The surface this antibody Fv covered on its target, the protein with UniProt accession C7PEQ0, was a largely polar helical face bordered by loops carrying charged side chains. Every structure and outcome described here was computed, and none has been confirmed by experiment.

The target sequence: MHNKIYNSFIDRKAKGIKSFAVLIDPDKVNPADIADLAAKCTAAKVDYIFLGGSLVITNHLDECVQQFKTLCDIPVVLFPGSPSQVSRYADALLYLSVISGRNPELLIGQHVLSAPAVKKSGLEVISTGYVLIDGGAPTTVSYISNTTPIPSDKDDIAMCTAMAGEMLGMKVVFMDAGSGARKPITESMISRVASQVSAPIIVGGGIRDAEKAYLNCKAGADIIVVGNAIEKETSLIKEMADAVHAAAPVLK

The starting design: VH: EVQLVQSGAEVKKPGASVKVSCKASGYTFTSYYIHWVRQAPGQGLEWIGYINPSGGSANYRRKFQGRVTMTADTSTSTVYMELSSLRSEDTAVYYCARDWDTGGYFDYWGQGTLVTVSS VL: DVQVTQSPSSLSASVGDRVTITCRSSQSLLHSHLKTFLSWYLHKPGKAPQLLIYEVSNRFSGVPDRFSGSGSGTDFTLTISSLQPEDFATYYCQQKDNLPLTFGQGTKVEIK

Modelled complex:
Amino acid sequence: MHNKIYNSFIDRKAKGIKSFAVLIDPDKVNPADIADLAAKCTAAKVDYIFLGGSLVITNHLDECVQQFKTLCDIPVVLFPGSPSQVSRYADALLYLSVISGRNPELLIGQHVLSAPAVKKSGLEVISTGYVLIDGGAPTTVSYISNTTPIPSDKDDIAMCTAMAGEMLGMKVVFMDAGSGARKPITESMISRVASQVSAPIIVGGGIRDAEKAYLNCKAGADIIVVGNAIEKETSLIKEMADAVHAAAPVLK
Amino acid sequence: EVQLVQSGAEVKKPGASVKVSCKASGYTFTSYYIHWVRQAPGQGLEWIGYINPSGGSANYRRKFQGRVTMTADTSTSTVYMELSSLRSEDTAVYYCARDWDTGGYFDYWGQGTLVTVSS
Amino acid sequence: DVQVTQSPSSLSASVGDRVTITCRSSQSLLHSHLKTFLSWYLHKPGKAPQLLIYEVSNRFSGVPDRFSGSGSGTDFTLTISSLQPEDFATYYCQQKDNLPLTFGQGTKVEIK
């Protein structure tokens, strides 16, 4: 079905229902641990599994996708470090353009090279405006993207960047402080962006506890993605999922 | 030229384990996934899972998760499938099959191994 | 799990007959890219299954021209245009568009 995952983002946003995504790096996860991880995500009612890493050297991405798709019913969404990192068994691909940067290779250049493979994969492709925010330290993504992150206190720059991305046809906005960030994106910045775009907003990077996940949802994030903290302690999955799900508006 | 040769038939009691081998020859062992498929008497074909011989990662159908373990020995070009906590319903012919293209076109099959589970 | 259901479960035919076997998927096997990953196997008692057709309609190497596949979405067909003595066997369809991989229940083609 076309746009099944994107429509789920839109439908949940329209209902005010917040989503929790667990980010798994296929190059870091031990394959033997994936069954337990899938079970924990299922038990916690995680809404999406995002699979992505900075570098895929072997066939680890595709195998990881197939394991999750075999072991649980949670949608698997690719969050690749390169547009060429695809697996036909995933449910969708976040086709990321680094709109916060001025690097033409990450804006469109790599997409030109990857487009035939992405089309051949049969994946649902979700045009995603990726907005990198300063997380208090250099991150892998800030180095690899060769871009200056938007300063953490420049809410208007983040807002305008997201607005422009949406006007240019981006279906989703992804605000990211980067893996390993010292500080997460401020609630003020999230709120400013949310006030000016109708696209679903994904927020990640530096989120270490359930309270921050909750507050980001209240500020206007639609999807909270956590990777690094869960990598260190998988018991946090349930706490964070519960907090995200509790942030929905109260209905009768 | 491509051959998958499986170990011989086995008779087991309920609660036991069985380990079936599948020796590959005639191609680069680590370049192709090996799947396991079984056929119970009077039934159709049922997929169990696969193993990537390069690195040993495996993917098991949910109903077998926790009871099946697949391993590969690159020095002998052999894949093993171990099924534990056997039940009478596990009586079947077990096949290994080479995945010609990633995700399950099986171009070469082993001859099959009959596993009988009876009290 | 995506189920694939074959029809008929068995049939009797004579050498030279045209035989048609259908495979129906419980959900569409279409992707946004146009490829559908449905295959057909031949299986004789005491022997390993043999691949006949892949990607709905492509004959595998060495498969005679009398075998052809067609279909899309949920409905797929294997046709044997002129049945030969070696074609009396059980035929299975298999989908790999979704995990887990699933086979049809089989269609036994018997000599009349």
């Amino acid at each position: 079905m076309h746009n099944k995952i994107y429509n789920s983002f839109i439908d949940r946003k329209a209902k005010g229902i917040k989503s929790f995504a667990v980010l798994i790096d296929p190059d870091k996860v031990n394959p033997a641990d994936i069954a337990d991880l899938a079970a924990k995500c299922t038990a916690a009612k995680v809404d999406y599994i995002f699979l992505g890493g900075s570098l895929v050297i072997t066939n680890h991405l595709d195998e990881c996708v197939q394991q999750f798709k075999t072991l649980c019913d949670i949608p698997v969404v690719l969050f690749p470090g390169s547009p060429s990192q695809v697996s036909r068994y995933a449910d969708a691909l976040l086709y990321l353009s680094v709109i916060s940067g001025r690097n033409p290779e990450l804006l469109i250049g790599q997409h030109v090279l990857s487009a035939p493979a992405v089309k051949k994969s049969g994946l649902e492709v979700i045009s995603t405006g990726y907005v990198l925010i300063d997380g208090g330290a250099p991150t892998t993504v800030s180095y690899i993207s060769n871009t200056t992150p938007i300063p953490s206190d420049k809410d208007d720059i983040a807002m305008c960047t997201a607005m422009a991305g949406e006007m240019l046809g981006m279906k989703v906005v992804f605000m990211d402080a980067g893996s390993g960030a010292r500080k997460p994106i401020t609630e003020s910045m999230i709120s400013r962006v949310a006030s000016q775009v109708s696209a679903p907003i994904i927020v990640g990077g530096g989120i270490r506890d359930a309270e921050k996940a909750y507050l980001n949802c209240k500020a206007g994030a639609d999807i909270i993605v956590v990777g690094n903290a869960i990598e260190k302690e998988t018991s946090l999955i349930k706490e964070m999922a519960d907090a995200v799900h509790a942030a929905a508006p109260v209905l009768k | 030229e491509v051959q998958l040769v499986q170990s011989g038939a086995e008779v087991k009691k309920p609660g036991a384990s069985v380990k079936v081998s599948c020796k590959a020859s005639g191609y680069t062992f680590t370049s192709y996934y090996i799947h396991w498929v079984r056929q119970a008497p009077g039934q159709g074909l049922e997929w169990i899972g696969y193993i990537n011989p390069s690195g040993g990662s495996a993917n098991y159908r949910r109903k077998f998760q926790g009871r099946v373990t697949m391993t590969a020995d690159t020095s002998t070009s052999t894949v093993y499938m171990e099924l534990s906590s056997l039940r009478s319903e596990d009586t079947a012919v077990y096949y290994c099959a080479r995945d010609w293209d990633t995700g399950g076109y099986f171009d070469y099959w082993g001859q099959g191994t009959l596993v009988t589970v009876s009290s | 799990d995506v189920q694939v259901t074959q029809s008929p479960s068995s049939l009797s035919a004579s050498v030279g007959d045209r035989v048609t076997i259908t495979c129906r998927s419980s959900q569409s096997l279409l992707h946004s890219h146009l490829k559908t990953f449905l295959s057909w196997y031949l299986h004789k008692p005491g022997k390993a299954p043999q691949l006949l057709i892949y990607e709905v309609s492509n004959r595998f190497s060495g498969v005679p021209d009398r075998f052809s596949g067609s279909g899309s979405g949920t409905d797929f067909t294997l046709t044997i245009s002129s049945l030969q003595p070696e074609d009396f066997a059980t035929y299975y369809c298999q989908q790999k568009d979704n995990l887990p991989l699933t086979f049809g229940q089989g269609t036994k083609v018997e000599i009349k």

Numbering is sequential along each chain, not by an antibody scheme. Binder residues are marked VH or VL, and the rest are the target's.

At the start, VH Tyr33, VH Asn52 and VH Ser57 hydrogen-bonded to Glu63, while VH Tyr50 and VH Asn59 held the helix from Gln66 to Thr70. VL reached the neighbouring loop at Arg88 and Tyr89. Each design was made from the best so far, the working design, and compared with it.

The first design tried VL His33 to Tyr, and predicted binding dropped sharply. The histidine, in CDR-L1, had rested against Lys120. With tyrosine the complex could not be placed reliably, so there were no trustworthy contacts to explain the loss. Histidine stayed.

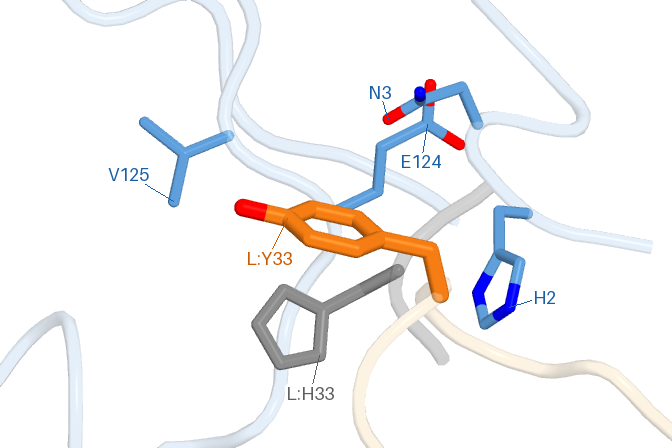
VL His33 to Tyr, with the old binder laid onto the new pose, the old side chain gray, the new one orange, and target His2, Asn3, Glu124 and Val125 blue. Dashes in these pictures mark polar contacts in a single prediction; the discussion ignores those that don't recur across predictions.

After VL Lys96 to Glu, the binder showed a large loss in predicted affinity. This CDR-L3 lysine had hydrogen-bonded to Arg88 and Tyr89 through its backbone. An acid near an arginine might look attractive, but no dependable binding mode emerged, perhaps because glutamate unsettled the loop presenting that backbone. The mutation was dropped.

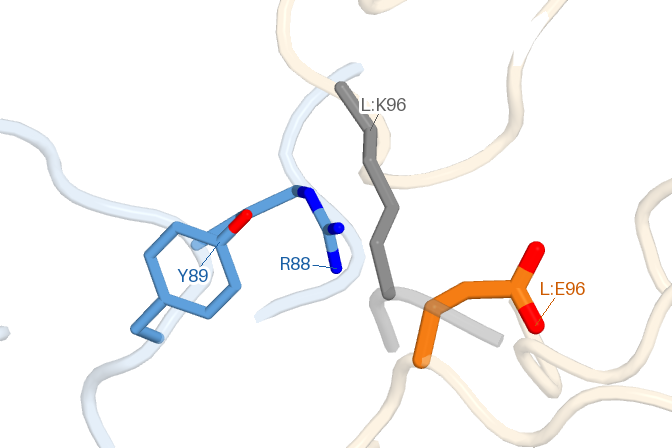
VL Lys96 to Glu, with target Arg88 and Tyr89.

The VL Lys96 to Tyr design showed improved binding in the prediction. Tyrosine kept the backbone bond to Arg88, though not the one to Tyr89, and the backbone of VH Gly103 now bonded to Arg88 too. The gain came despite losing the VL Asp97 salt bridge to Arg88 and the packing of VH Asn52 against Glu63. The ring may have supported the loops around Arg88 better than lysine or glutamate did. This became the working design.

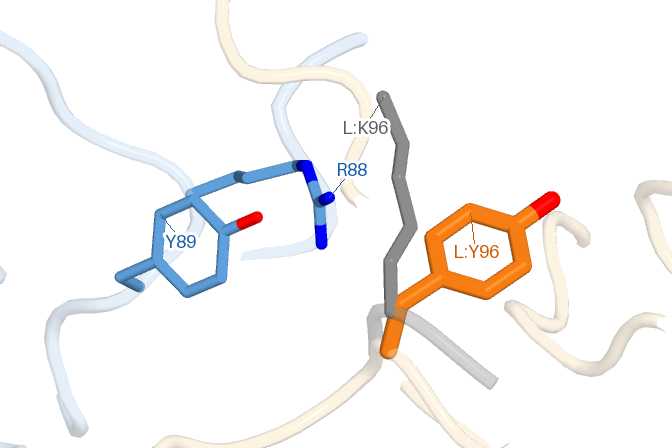
VL Lys96 to Tyr, with target Arg88 and Tyr89.

What VL Gln27 to Lys and VL His31 to Asn did together was greatly reduce modelled binding. In CDR-L1, the glutamine had had no steady partner, and its replacement put a positive charge near Lys4. The asparagine settled against Gly122, which histidine had only grazed. VL Ser32 and VH Arg62 gained hydrogen bonds, but VH Tyr33 lost its packing with Glu63, as did VH Trp47 with Thr70. Repulsion and a loosened hold on the helix were plausible causes, though neither mutation could be blamed alone. Both were discarded.

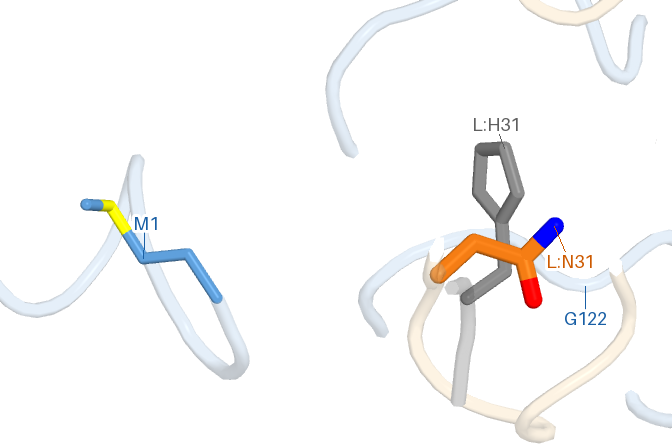
VL His31 to Asn, with target Met1 and Gly122.

Set against the working design, VL His33 to Glu ranked about equally for predicted binding. The histidine by now lay against Lys119, and glutamate preserved that contact while adding a salt bridge. VH Asn52 regained its packing with Glu63, and VH Thr102 engaged Gln66. An exposed ion pair often barely repays the cost of shedding water, which may be why nothing was gained overall. The working design was unchanged.

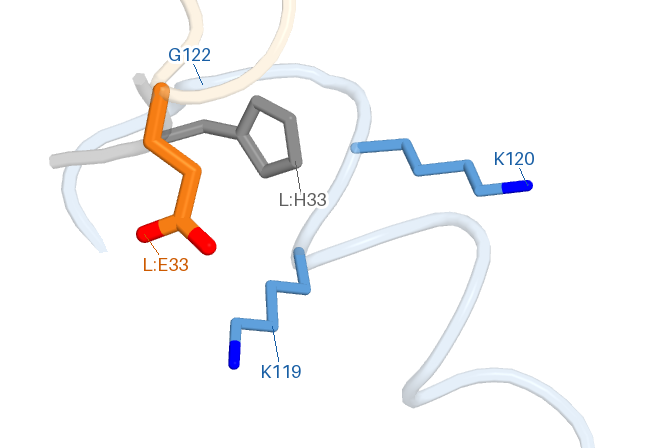
VL His33 to Glu, with target Lys119, Lys120 and Gly122.

Against the target, the design combining VH Tyr33 to Asn with VH Ala58 to Gln was predicted to perform on par with the working design. The short asparagine in CDR-H1 gave up the tyrosine's hydrogen bond and packing with Glu63, while the glutamine in CDR-H2 merely brushed Gln67, as alanine had. VH Tyr50 lost its packing with Gln66, and VL Ser32 gained a bond to His2. The tyrosine seemed dispensable, although compensation could not be excluded. Neither mutation was kept.

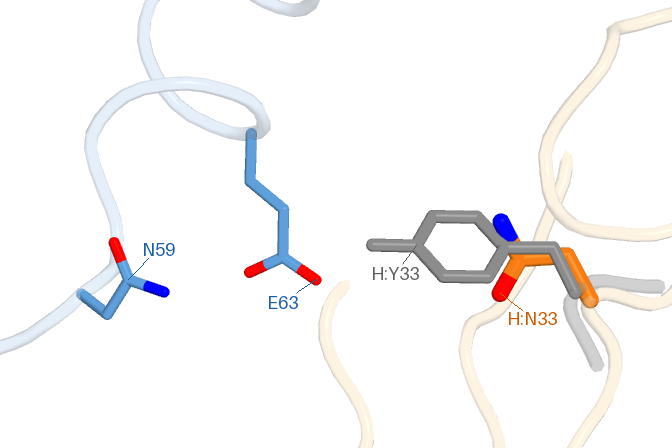
VH Tyr33 to Asn, with target Asn59 and Glu63.

The next design tried VH Ala58 to Val with VH Thr102 to Arg, and computed binding rose. With valine, the glancing contact with Gln67 became a hydrogen bond from the binder's backbone, one that alanine had also made in the starting design. In CDR-H3, arginine gave up the threonine's bond to Asp62 and found no lasting partner. Better seating of CDR-H2 or a longer-range attraction to the acidic Asp62 and Glu63 might have helped, but the credit could not be divided. Both were carried forward.

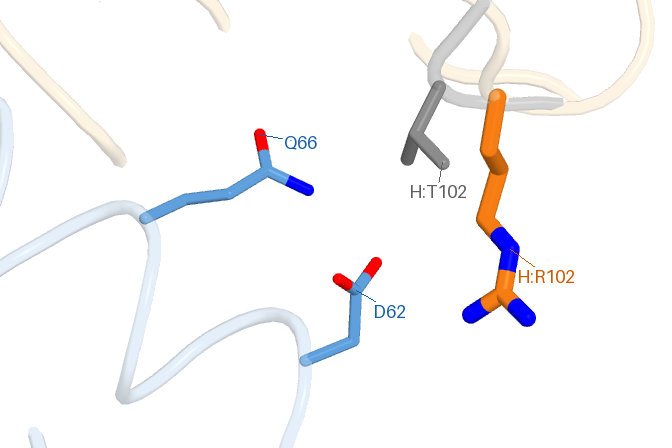
VH Thr102 to Arg, with target Asp62 and Gln66.

After VL Phe37 to Tyr, expected affinity stayed level with the working design. Either ring at this CDR-L1 position lay against Arg88, and the added hydroxyl found no target partner. New contacts from VL Gln27 to Met1, and from VL Ser32 and VL His33 to the Gly122 backbone, brought no clear benefit. The shared ring was probably what counted, and phenylalanine remained.

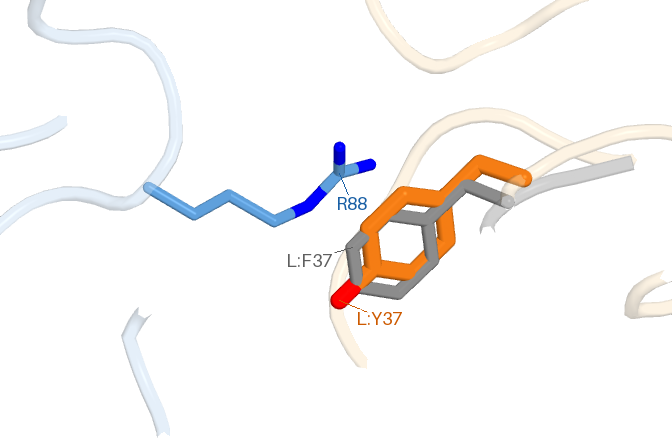
VL Phe37 to Tyr, with target Arg88.

The VL Leu34 to Asp design showed essentially unchanged binding in the model. Leucine, in CDR-L1, had made no consistent contact, and aspartate only skimmed Lys120, apparently too short to form a salt bridge. VL Ser32 again picked up the Gly122 backbone. The mutation was not retained.

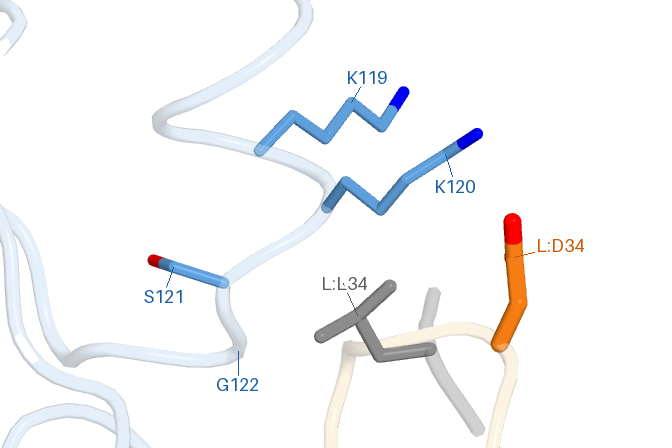
VL Leu34 to Asp, with target Lys119, Lys120, Ser121 and Gly122.

What VL Leu99 to Ser did was cut predicted binding severely. This CDR-L3 leucine had nestled among Gln66, Lys69 and Tyr89, bridging helix and loop. Serine still touched Tyr89 and bonded to Thr70, but lost the other packing. VH Tyr50 and VH Asn59 also lost their hydrogen bonds to Gln66, and new contacts, including those from VH Arg102 to the target's Asn59, did not compensate. The site appeared to need nonpolar bulk, and leucine stayed.

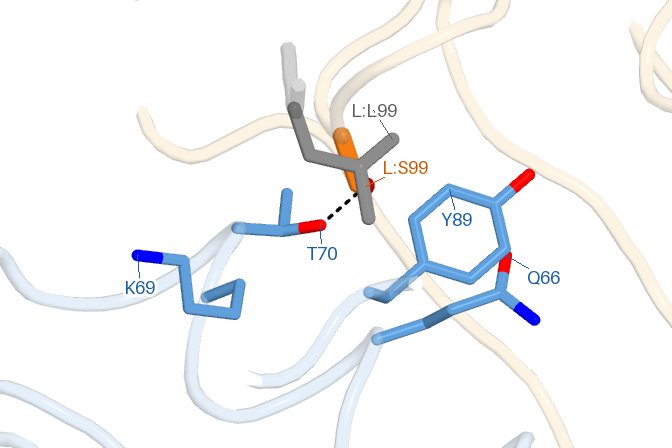
VL Leu99 to Ser, with target Gln66, Lys69, Thr70 and Tyr89.

Compared with the working design, VL Leu34 to Arg ranked higher for predicted binding. Where leucine had been idle, arginine hydrogen-bonded to the backbones of Arg88 and Ser121 and lay against Arg88 and Gly122. Its reach and its hydrogen-bond donors, which leucine and aspartate both lack, presumably outweighed the nearby positive charge of Arg88. It joined the working design.

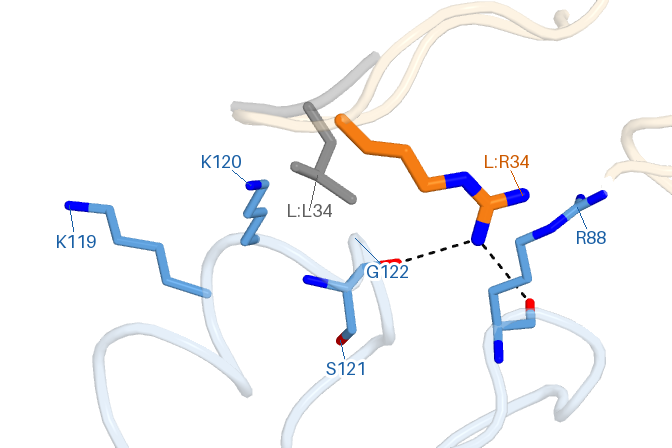
VL Leu34 to Arg, with target Arg88 and Lys119 through Gly122.

Against the target, the VH Val58 to Leu design probably performed worse than the working design, though the prediction left some doubt. Valine's backbone bond to Gln67 faded to a marginal contact. A side chain branched close to the main chain may have held that backbone more steadily than leucine, glutamine or alanine. Valine was kept.

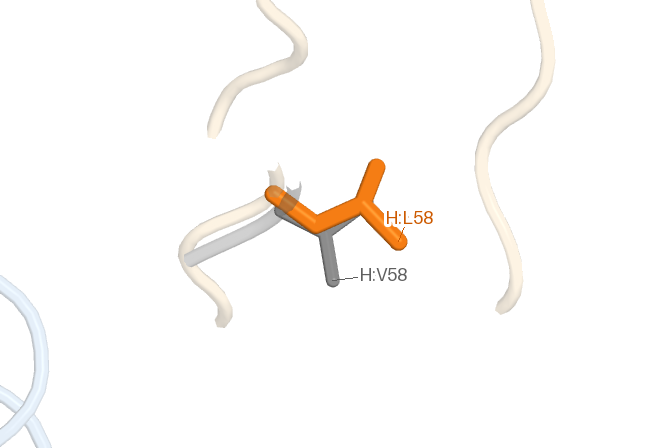
VH Val58 to Leu, with no target residue close enough to be drawn.

Another design tried VH Gly104 to Tyr, and modelled binding fell steeply. The glycine had no stable target contact, yet replacing it left no credible pose. It sat in CDR-H3 beside VH Gly103, whose backbone held Arg88, so the loop may have needed its small size or conformational freedom. Glycine stayed.

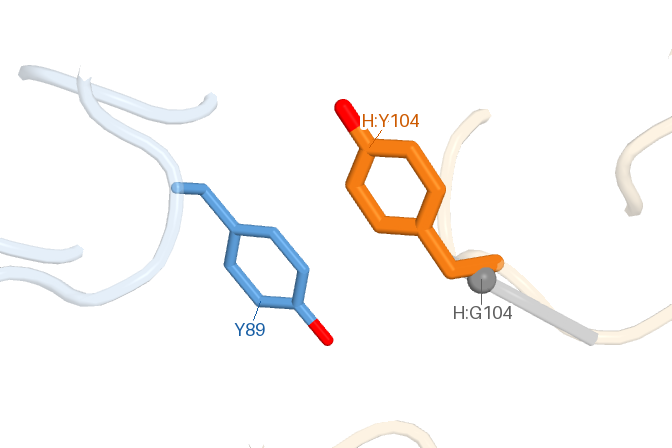
VH Gly104 to Tyr, with target Tyr89 and the old binder laid onto the new pose.

After VL His31 to Asn, this time alone, the binder lost predicted affinity. Histidine had lightly touched Gly122, whereas asparagine leaned on Met1 and bonded to its backbone. VL His33 shifted from Lys119 to Arg88, and VL Arg34 lost its bond to the Arg88 backbone and came near the like charge of Lys119. The new contact seemed to cost the arrangement of CDR-L1, and the mutation was set aside.

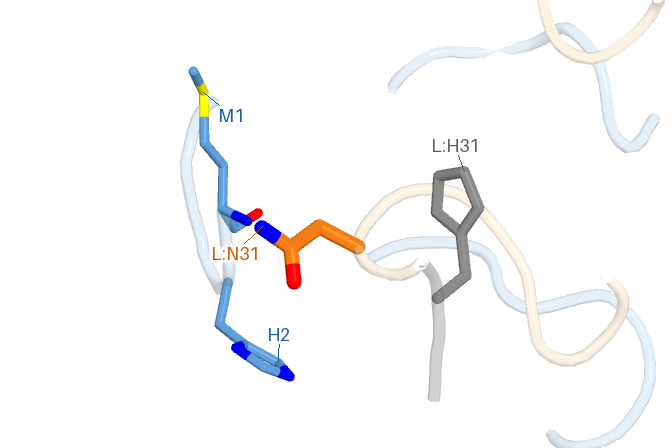
VL His31 to Asn, with target Met1 and His2 and the old binder laid onto the new pose.

The best design overall carried VH Ala58 to Val, VH Thr102 to Arg, VL Leu34 to Arg and VL Lys96 to Tyr. It ranked far above the start for predicted binding, with a confidently modelled interface.

Its sequence: VH: EVQLVQSGAEVKKPGASVKVSCKASGYTFTSYYIHWVRQAPGQGLEWIGYINPSGGSVNYRRKFQGRVTMTADTSTSTVYMELSSLRSEDTAVYYCARDWDRGGYFDYWGQGTLVTVSS VL: DVQVTQSPSSLSASVGDRVTITCRSSQSLLHSHRKTFLSWYLHKPGKAPQLLIYEVSNRFSGVPDRFSGSGSGTDFTLTISSLQPEDFATYYCQQYDNLPLTFGQGTKVEIK

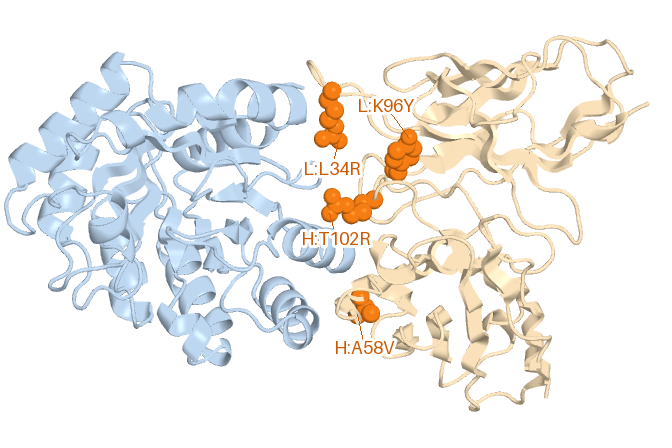
The whole final complex, with the target pale blue, the binder pale orange and the side chains that differ from the start as orange spheres.

Along the helix, the predictions favored a binder offering hydrogen bonds to Glu63, Gln66, Gln67 and Thr70, supplied here by VH Tyr50, VH Asn52, VH Ser57, VH Asn59 and the backbone of VH Val58, with VH Tyr33 seemingly less essential. Valine's gain over alanine was seen only alongside VH Arg102. In the framework, VH Trp47 covered Thr70 and VH Arg62 paired with Asp73, though neither was varied. Around Arg88 and Tyr89, the predictions favored leucine's nonpolar bulk at VL 99, tyrosine at VL 96, an aromatic ring at VL 37 and a long hydrogen-bond donor at VL 34. They argued against an acid at VL 96, a small polar residue at VL 99, tyrosine at VL 33 or VH 104, asparagine at VL 31 and probably leucine at VH 58. Extra contacts at the rim were a poor trade when they disturbed the hold on the helix or on Arg88.